# Reshaping a nanobody against a Bdellovibrio HPt domain protein

The target was an HPt domain-containing protein from Bdellovibrio bacteriovorus, and the sequence used may cover just one domain. The site was a mostly helical surface with a mix of hydrophobic, polar and charged side chains.

Target sequence: MNKLDFKEVLDRNFLGDWDLFKIVTDTFCDTVPGQLGDLKAAIASRQNKRIKETAHKLKGSVAHFHHLDPVTTAKSIEEQWQNPNYPEIEASFIRLNGEILTLMADLKTICSAK

Starting nanobody (VHH): QVQLVESGGGPVEAGGSLRLSCAASGRTSGIVLMAWFRQAPGKEREFLSVLAWAGGSTSIADSVKGRFTMSRDPAKITVYLQMNGLKPEDTAVYYCAAAKELNADGIYRPEGFGDWGQGTQVTVSS

In silico complex, binder last:
Amino acid sequence: MNKLDFKEVLDRNFLGDWDLFKIVTDTFCDTVPGQLGDLKAAIASRQNKRIKETAHKLKGSVAHFHHLDPVTTAKSIEEQWQNPNYPEIEASFIRLNGEILTLMADLKTICSAK
Amino acid sequence: QVQLVESGGGPVEAGGSLRLSCAASGRTSGIVLMAWFRQAPGKEREFLSVLAWAGGSTSIADSVKGRFTMSRDPAKITVYLQMNGLKPEDTAVYYCAAAKELNADGIYRPEGFGDWGQGTQVTVSS
Repeated sequence: MNKLDFKEVLDRNFLGDWDLFKIVTDTFCDTVPGQLGDLKAAIASRQNKRIKETAHKLKGSVAHFHHLDPVTTAKSIEEQWQNPNYPEIEASFIRLNGEILTLMADLKTICSAK
Repeated sequence: QVQLVESGGGPVEAGGSLRLSCAASGRTSGIVLMAWFRQAPGKEREFLSVLAWAGGSTSIADSVKGRFTMSRDPAKITVYLQMNGLKPEDTAVYYCAAAKELNADGIYRPEGFGDWGQGTQVTVSS
């Protein structure tokens, strides 16, 4: 995330408020690894409603940062819940996990530079 | 299900102070955020402050910054809103809210919180 993208995210989603941004970032970094684990377990056990619920939760969590890649990936998993293609969902989970790890690292770098 | 109970409201003269409390009970494990909102008659609920439970960090809305502060007691699973320099325009029902997850609606909107207290009335007279 470059500095221009971050400044737009801060102003649009966080009222220009650094304290609000830091609260969401810290909460995101604390909770999302568990949410990823929940989704992984739901996919492994092929529990379709749980896949929908955990993917929806992750989608909401990442939406705060205007980062389209993880939002789109989480949405694609969520939308397949009634007629799932499990190999495709598994590939999408691997992608989502990598996108979220990258987002977390970027957010931590931004918070350290402040 | 989380039960939230606000207390500490009441009548107060302009310039005065009040300290609101919100105690959480029930299935409180997993709370990640707690917040204060208020609603004046005929108006939408207004965001006042939010607290991240893990670290206790807070954010205060600009409209009340410098007058209101939020804090917590983690042992009692309770948050507080200290309100100083109260004005008649602060008259409202004050609500406590809790969330167990981030969601797409944001943490400064009522839709971002899944559990709510019944509210406590604050009435500031001139």

All structures and binding outcomes here were computational estimates, and none was measured. Numbering runs sequentially along each chain, without an antibody scheme. Every replacement was in the nanobody, and each variant was built on and compared with the best design so far, called the reference.

## 1. V32I + I107V

V32 in CDR1 rested against target T27, while I107 in CDR3 lay on target L20 and V24. The variant was a better predicted binder and became the reference. Both new side chains kept the same partners, so the contacts did not explain the gain, and neither replacement could be credited alone.

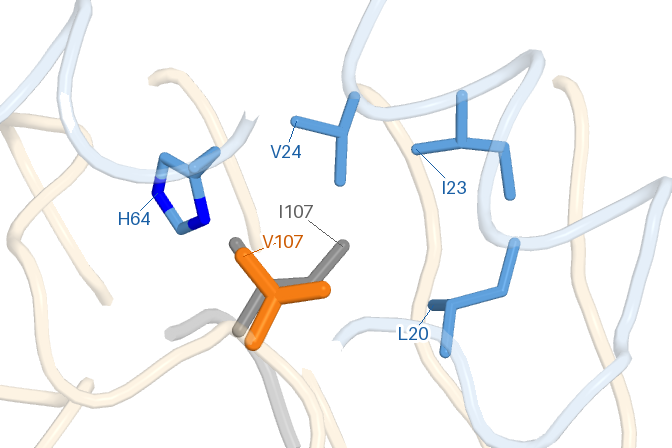
I107V is shown with the old side chain in gray, the new one in orange, and target L20, I23, V24 and H64 in blue. These views use one predicted model apiece and draw its polar contacts as dashes; the discussion ignores those that don't recur across predictions.

## 2. A104V

A104 in CDR3 only grazed target G60 and A63. Valine ranked higher and was carried forward.

The nanobody shifted, and V104 packed against target V24 and H64. In CDR2, A54 met target D30, and S57 touched target K22 and hydrogen-bonded to target D26. S59 let go of target D17 and L20, and L102 of target F28. The branched side chain probably filled a hydrophobic spot better than alanine could, favoring this new pose.

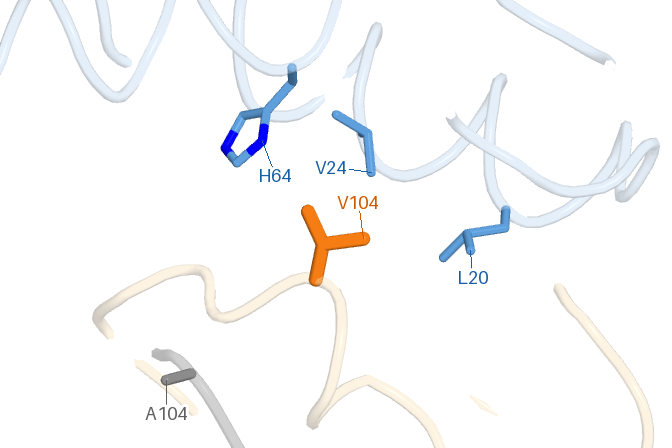
A104V is shown with target L20, V24 and H64, with the old binder overlaid on the new pose.

## 3. K100R

K100 in CDR3 had no consistent contact with the target. Arginine was predicted to be tolerated, ranking about level, and the reference stayed. It found no steady partner either, as might be expected when one positive side chain replaces another outside the interface.

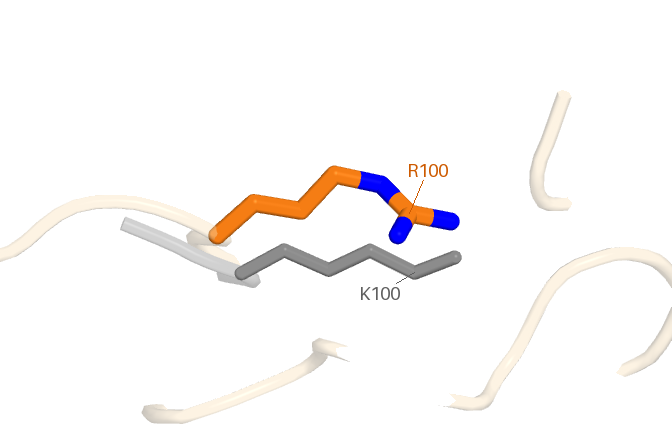
K100R is shown with no target residue near enough to draw.

## 4. V104K + Y108R

V104 sat against target V24 and H64, and Y108, also in CDR3, touched and hydrogen-bonded to target D17. The pair ranked far lower and was dropped.

In an altered pose, K104 only skimmed target G60, A63 and H64, while R108 lay on target L20. E101 gained a salt bridge to target K57, but nanobody S57 left target K22 and I23. A charge in valine's hydrophobic seat and the loss of the tyrosine hydrogen bond were both plausible causes.

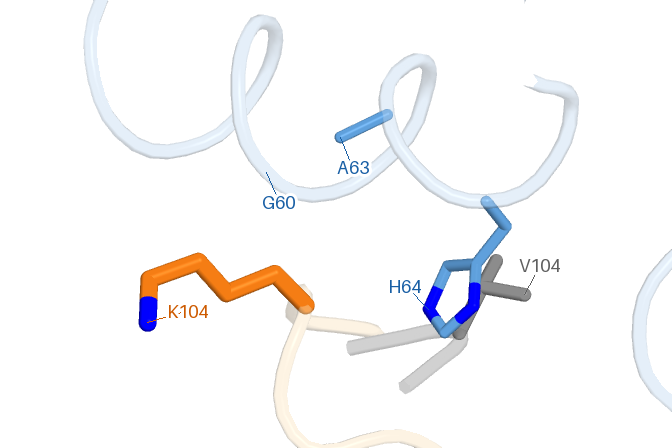
V104K is shown with target G60, A63 and H64, with the old binder superimposed on the new pose.

## 5. G55R

G55 in CDR2 made only glancing contact with target D26. The arginine variant was a poorer predicted binder and was not kept.

R55 formed salt bridges with target D26 and D30, but also approached the like charge of target K22. The pose moved, taking A54 off target D30 and S57 off target K22 and I23. Repulsion and lost packing may have outweighed the new ion pairs.

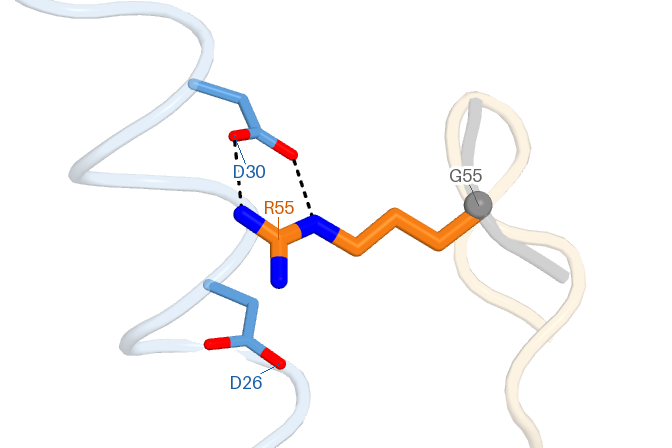
G55R is shown with target D26 and D30, with the old binder overlaid on the new pose.

## 6. T58I + S59G

In CDR2, T58 brushed target D19 and I23, and S59 packed against target D19. The combination was predicted to be severely damaging and was discarded. I58 and G59 each made only marginal contact with target D19 and I23. That small loss hardly explained so large a drop, although glycine may have loosened the local backbone.

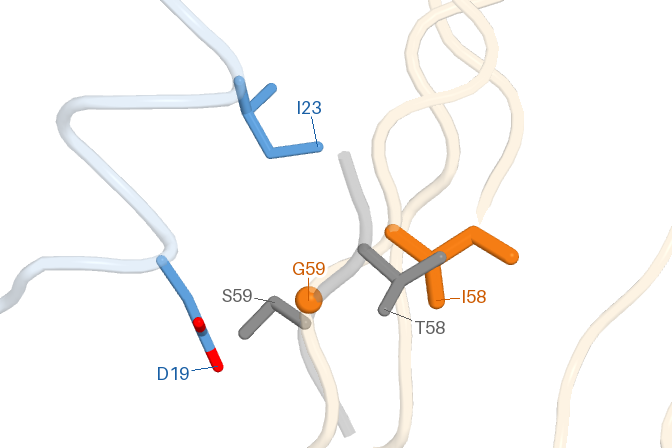
T58I and S59G are shown beside target D19 and I23.

## 7. A52W

A52 in CDR2 held its methyl group against target I23. Tryptophan ranked far lower, leaving the reference unchanged. The complex could not be modelled with confidence, so no new contacts could be assigned. Most likely the indole ring was too bulky for a place where the two proteins came so close.

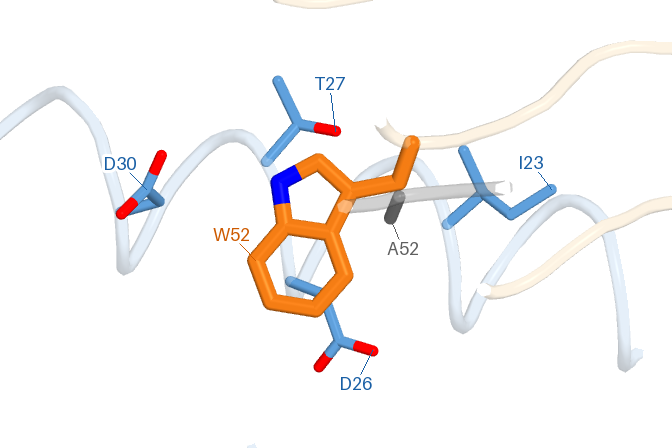
A52W is shown with target I23, D26, T27 and D30.

## 8. A54G + G55A

A54 rested on target D30, while G55 scarcely reached target D26. This exchange was predicted to be advantageous and gave the new reference.

G54 kept only a light touch on target D30, but A55 packed against target D26 and made a backbone hydrogen bond to target D30. V50 took over contact with target I23 from A52 and S57, and nanobody K65 formed a salt bridge with target D19. Moving the methyl group along the loop may have improved its fit against the helix, though the two replacements were not tested separately.

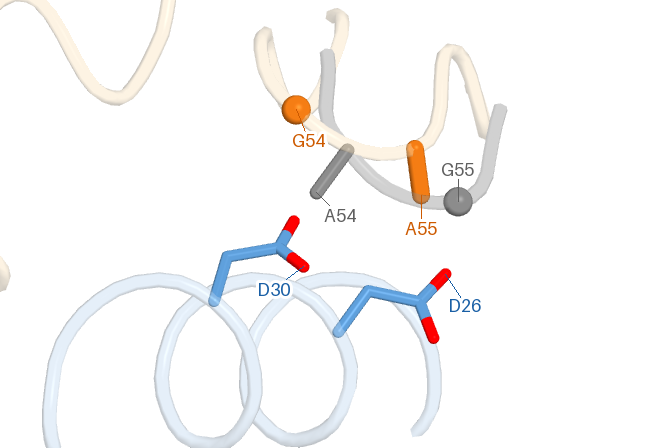
A54G and G55A are shown next to target D26 and D30.

## 9. S59D

S59 now lay just at the edge of target D19 and I23. Aspartate ranked lower and was set aside. D59 packed against both residues, but this put its carboxylate near that of target D19, which lost its salt bridge with nanobody K65. Charge repulsion was the likely cost.

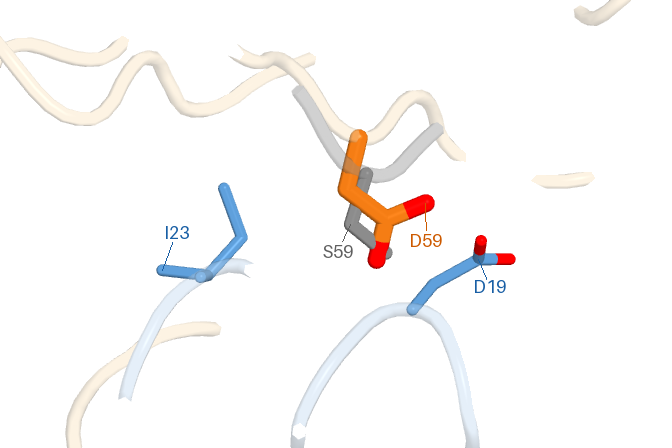
S59D is shown with target D19 and I23.

## 10. V104Y

V104 was nestled among target F14, V24 and H64. Tyrosine gave a poorer predicted binder, so valine stayed.

Y104 retained target V24 and H64, reached target S61 and F65, and hydrogen-bonded to the backbone of that serine, but lost target F14. A compact aliphatic group apparently suited this patch better than a long aromatic one, despite the ring's added contacts.

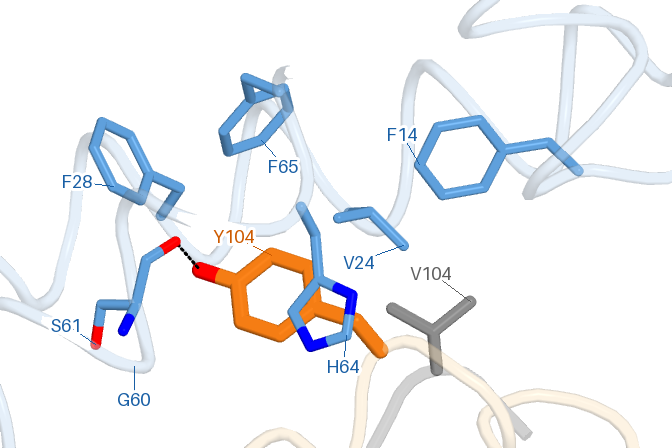
V104Y is shown among target F14, V24, S61, H64 and F65.

## 11. L102M + Y108F

L102 in CDR3 lay across target V24, T27 and H64. Y108 touched target D17 and L20 and hydrogen-bonded to the aspartate. The variant ranked lower and was not retained.

M102 kept leucine's partners, whereas F108 rested on target D19 and L20 without the hydrogen bond. S57 also lost target K22. The missing hydroxyl was a reasonable suspect, but the more flexible methionine could have contributed.

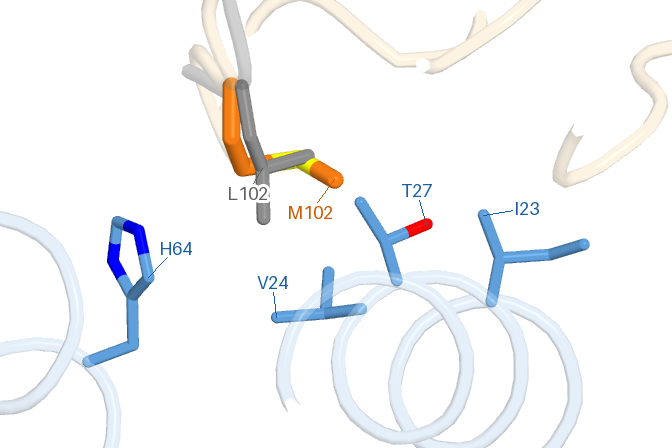
L102M is shown with target I23, V24, T27 and H64.

## 12. L51W

L51 in CDR2 had only faint contact with target I23. The replacement was predicted to be damaging and was dropped. W51 had no steady target partner, and although S57 regained target I23, V50 lost it and the salt bridge from K65 to target D19 disappeared. The large ring probably acted indirectly by displacing its neighbors.

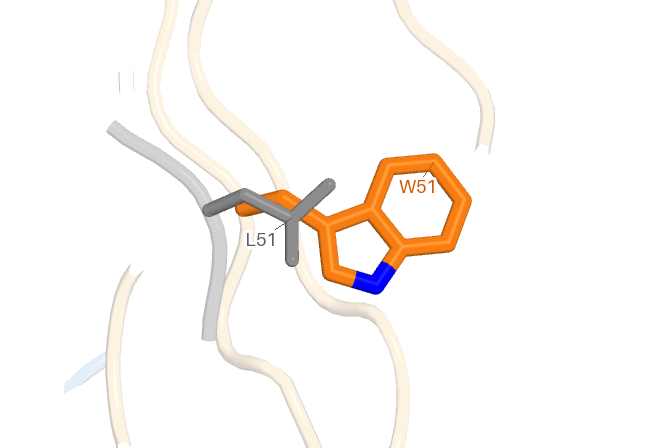
L51W is shown with no target residue within drawing range.

## 13. N103S

N103 in CDR3 made no persistent target contact in the reference. Serine ranked about the same and was not adopted. It did not engage the target either, suggesting that this pose depended little on which small polar side chain sat here.

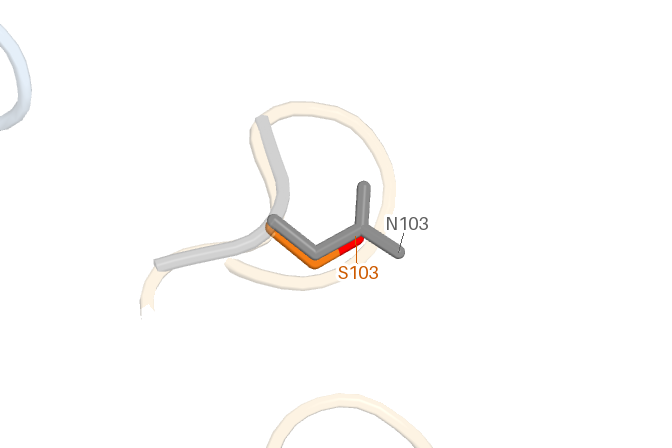
N103S is shown without target residues, none being close enough.

## 14. I32S + G54Y

I32 covered target T27 and T31, and G54 lightly touched target D30. Together the replacements made a poorer predicted binder, and the reference stood.

S32 hardly reached the two threonines, while Y54 packed against target D30. V50 lost target I23, and K65 its salt bridge to target D19. Reduced CDR1 packing, a bulky ring in the CDR2 turn, or both could have been responsible.

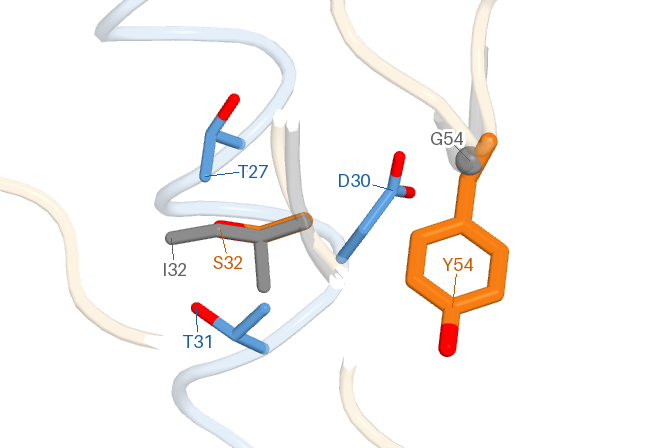
I32S and G54Y are shown with target T27, D30 and T31.

## 15. Y108A

Y108 leaned on target D17 and L20, hydrogen-bonding to the former. Alanine ranked lower, so tyrosine was retained.

A108 touched only target L20. Other packing was redistributed, with S59 gaining target L20 and S57 losing target K22, and the K65 salt bridge to target D19 was lost. This single replacement showed that the tyrosine mattered to the prediction, probably through both its ring and its hydroxyl.

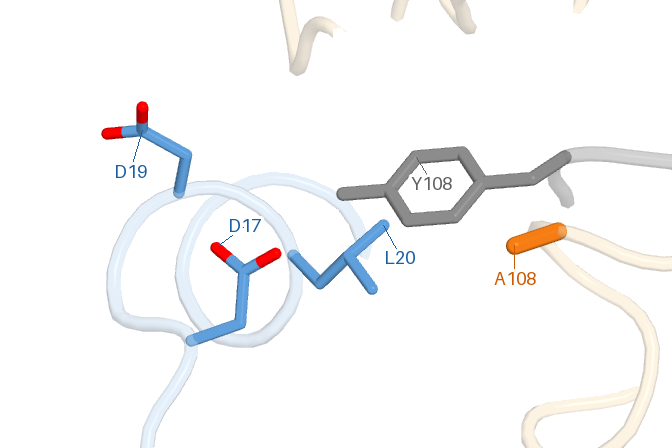
Y108A is shown near target D17, D19 and L20.

## 16. S57Q

S57 sat against target K22 and hydrogen-bonded to target D26. Glutamine was predicted to be highly damaging and was rejected.

Q57 packed against target I23 instead, and the nanobody moved. V50, A55 and K65 lost their respective contacts with target I23, D26 and D19. Interactions from the starting pose returned, including S59 with target D17 and E101 with target K57. Serine's short reach seemed to allow a close approach to the helix that glutamine could not reproduce.

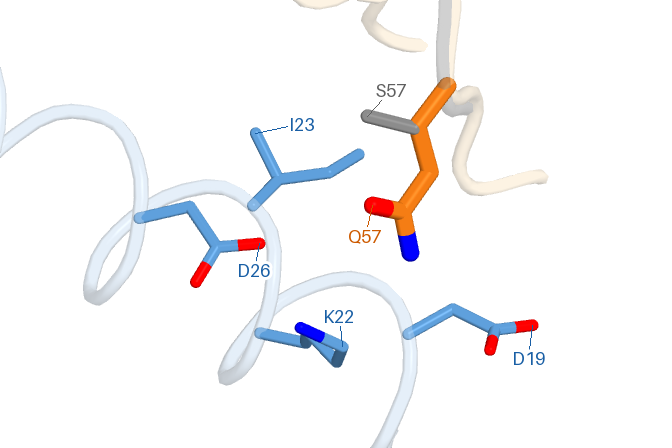
S57Q is shown with target D19, K22, I23 and D26, with the old binder laid over the new pose.

## 17. T58Y + V104N

T58 skirted target D19 and I23, while V104 occupied the patch formed by target F14, V24 and H64. This was a much poorer predicted binder and was discarded.

Y58 only grazed target I23, and N104 lay loosely by target K59, G60 and A63. With the pose changed, V50, A55 and S57 lost packing against the target. As with lysine earlier, a polar residue at 104 may have been unable to hold the hydrophobic patch, but in both cases a second replacement clouded the cause.

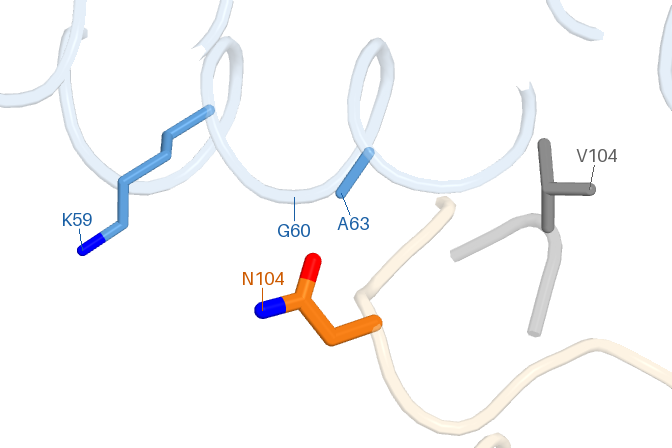
V104N is shown with target K59, G60 and A63, with the old binder superimposed on the new pose.

## 18. W53R

W53 in CDR2 had no stable contact with the target. Arginine ranked higher and became part of the reference.

R53 formed a salt bridge with target D30. Around target D26, A52 gained packing and the backbones of G54 and A55 made hydrogen bonds, although A55 no longer packed there. An unused side chain had become a charge partner, which probably helped settle the loop. The contrast with G55R suggested that the placement of the charge mattered.

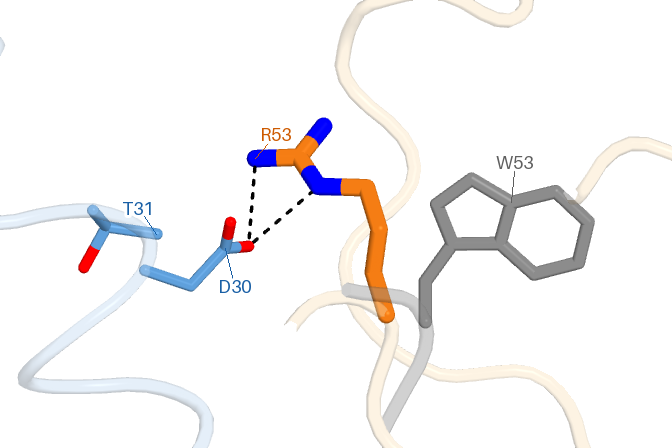
W53R is shown beside target D30 and T31.

## The final design and what this target favored

Variant 18 was the best overall and a far better predicted binder than the start. It carried V32I + W53R + A54G + G55A + A104V + I107V, and its interface was modelled with confidence.

Final sequence: QVQLVESGGGPVEAGGSLRLSCAASGRTSGIILMAWFRQAPGKEREFLSVLARGAGSTSIADSVKGRFTMSRDPAKITVYLQMNGLKPEDTAVYYCAAAKELNVDGVYRPEGFGDWGQGTQVTVSS

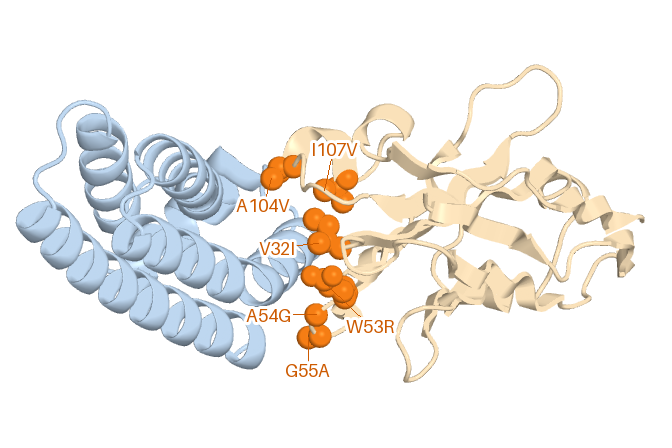
The whole final complex is shown with the target in pale blue, the binder in pale orange, and side chains that differ from the start as orange spheres.

The predictions favored moderately sized aliphatic side chains over the target's nonpolar surface. Nanobody V104 on target F14, V24 and H64 was the clearest case, outranking both alanine and tyrosine. Around it, L102 covered target V24 and T27, V107 met target L20, V50 met target I23, and I32 met target T27. Tyrosine was preferred at 108, where it could both pack on target L20 and hydrogen-bond to target D17.

In CDR2, the predictions favored small residues at 52 and from 54 to 57, allowing the loop backbone and the S57 hydroxyl to hydrogen-bond to target D26, with arginine at 53 pairing with target D30. They disfavored bulk at nanobody positions 51, 52, 55 and 57, a negative charge facing target D19 and, less certainly, polar residues at 104. Conservative replacements at 100 and 103 made little difference, and new contacts did not reliably help when they displaced established ones.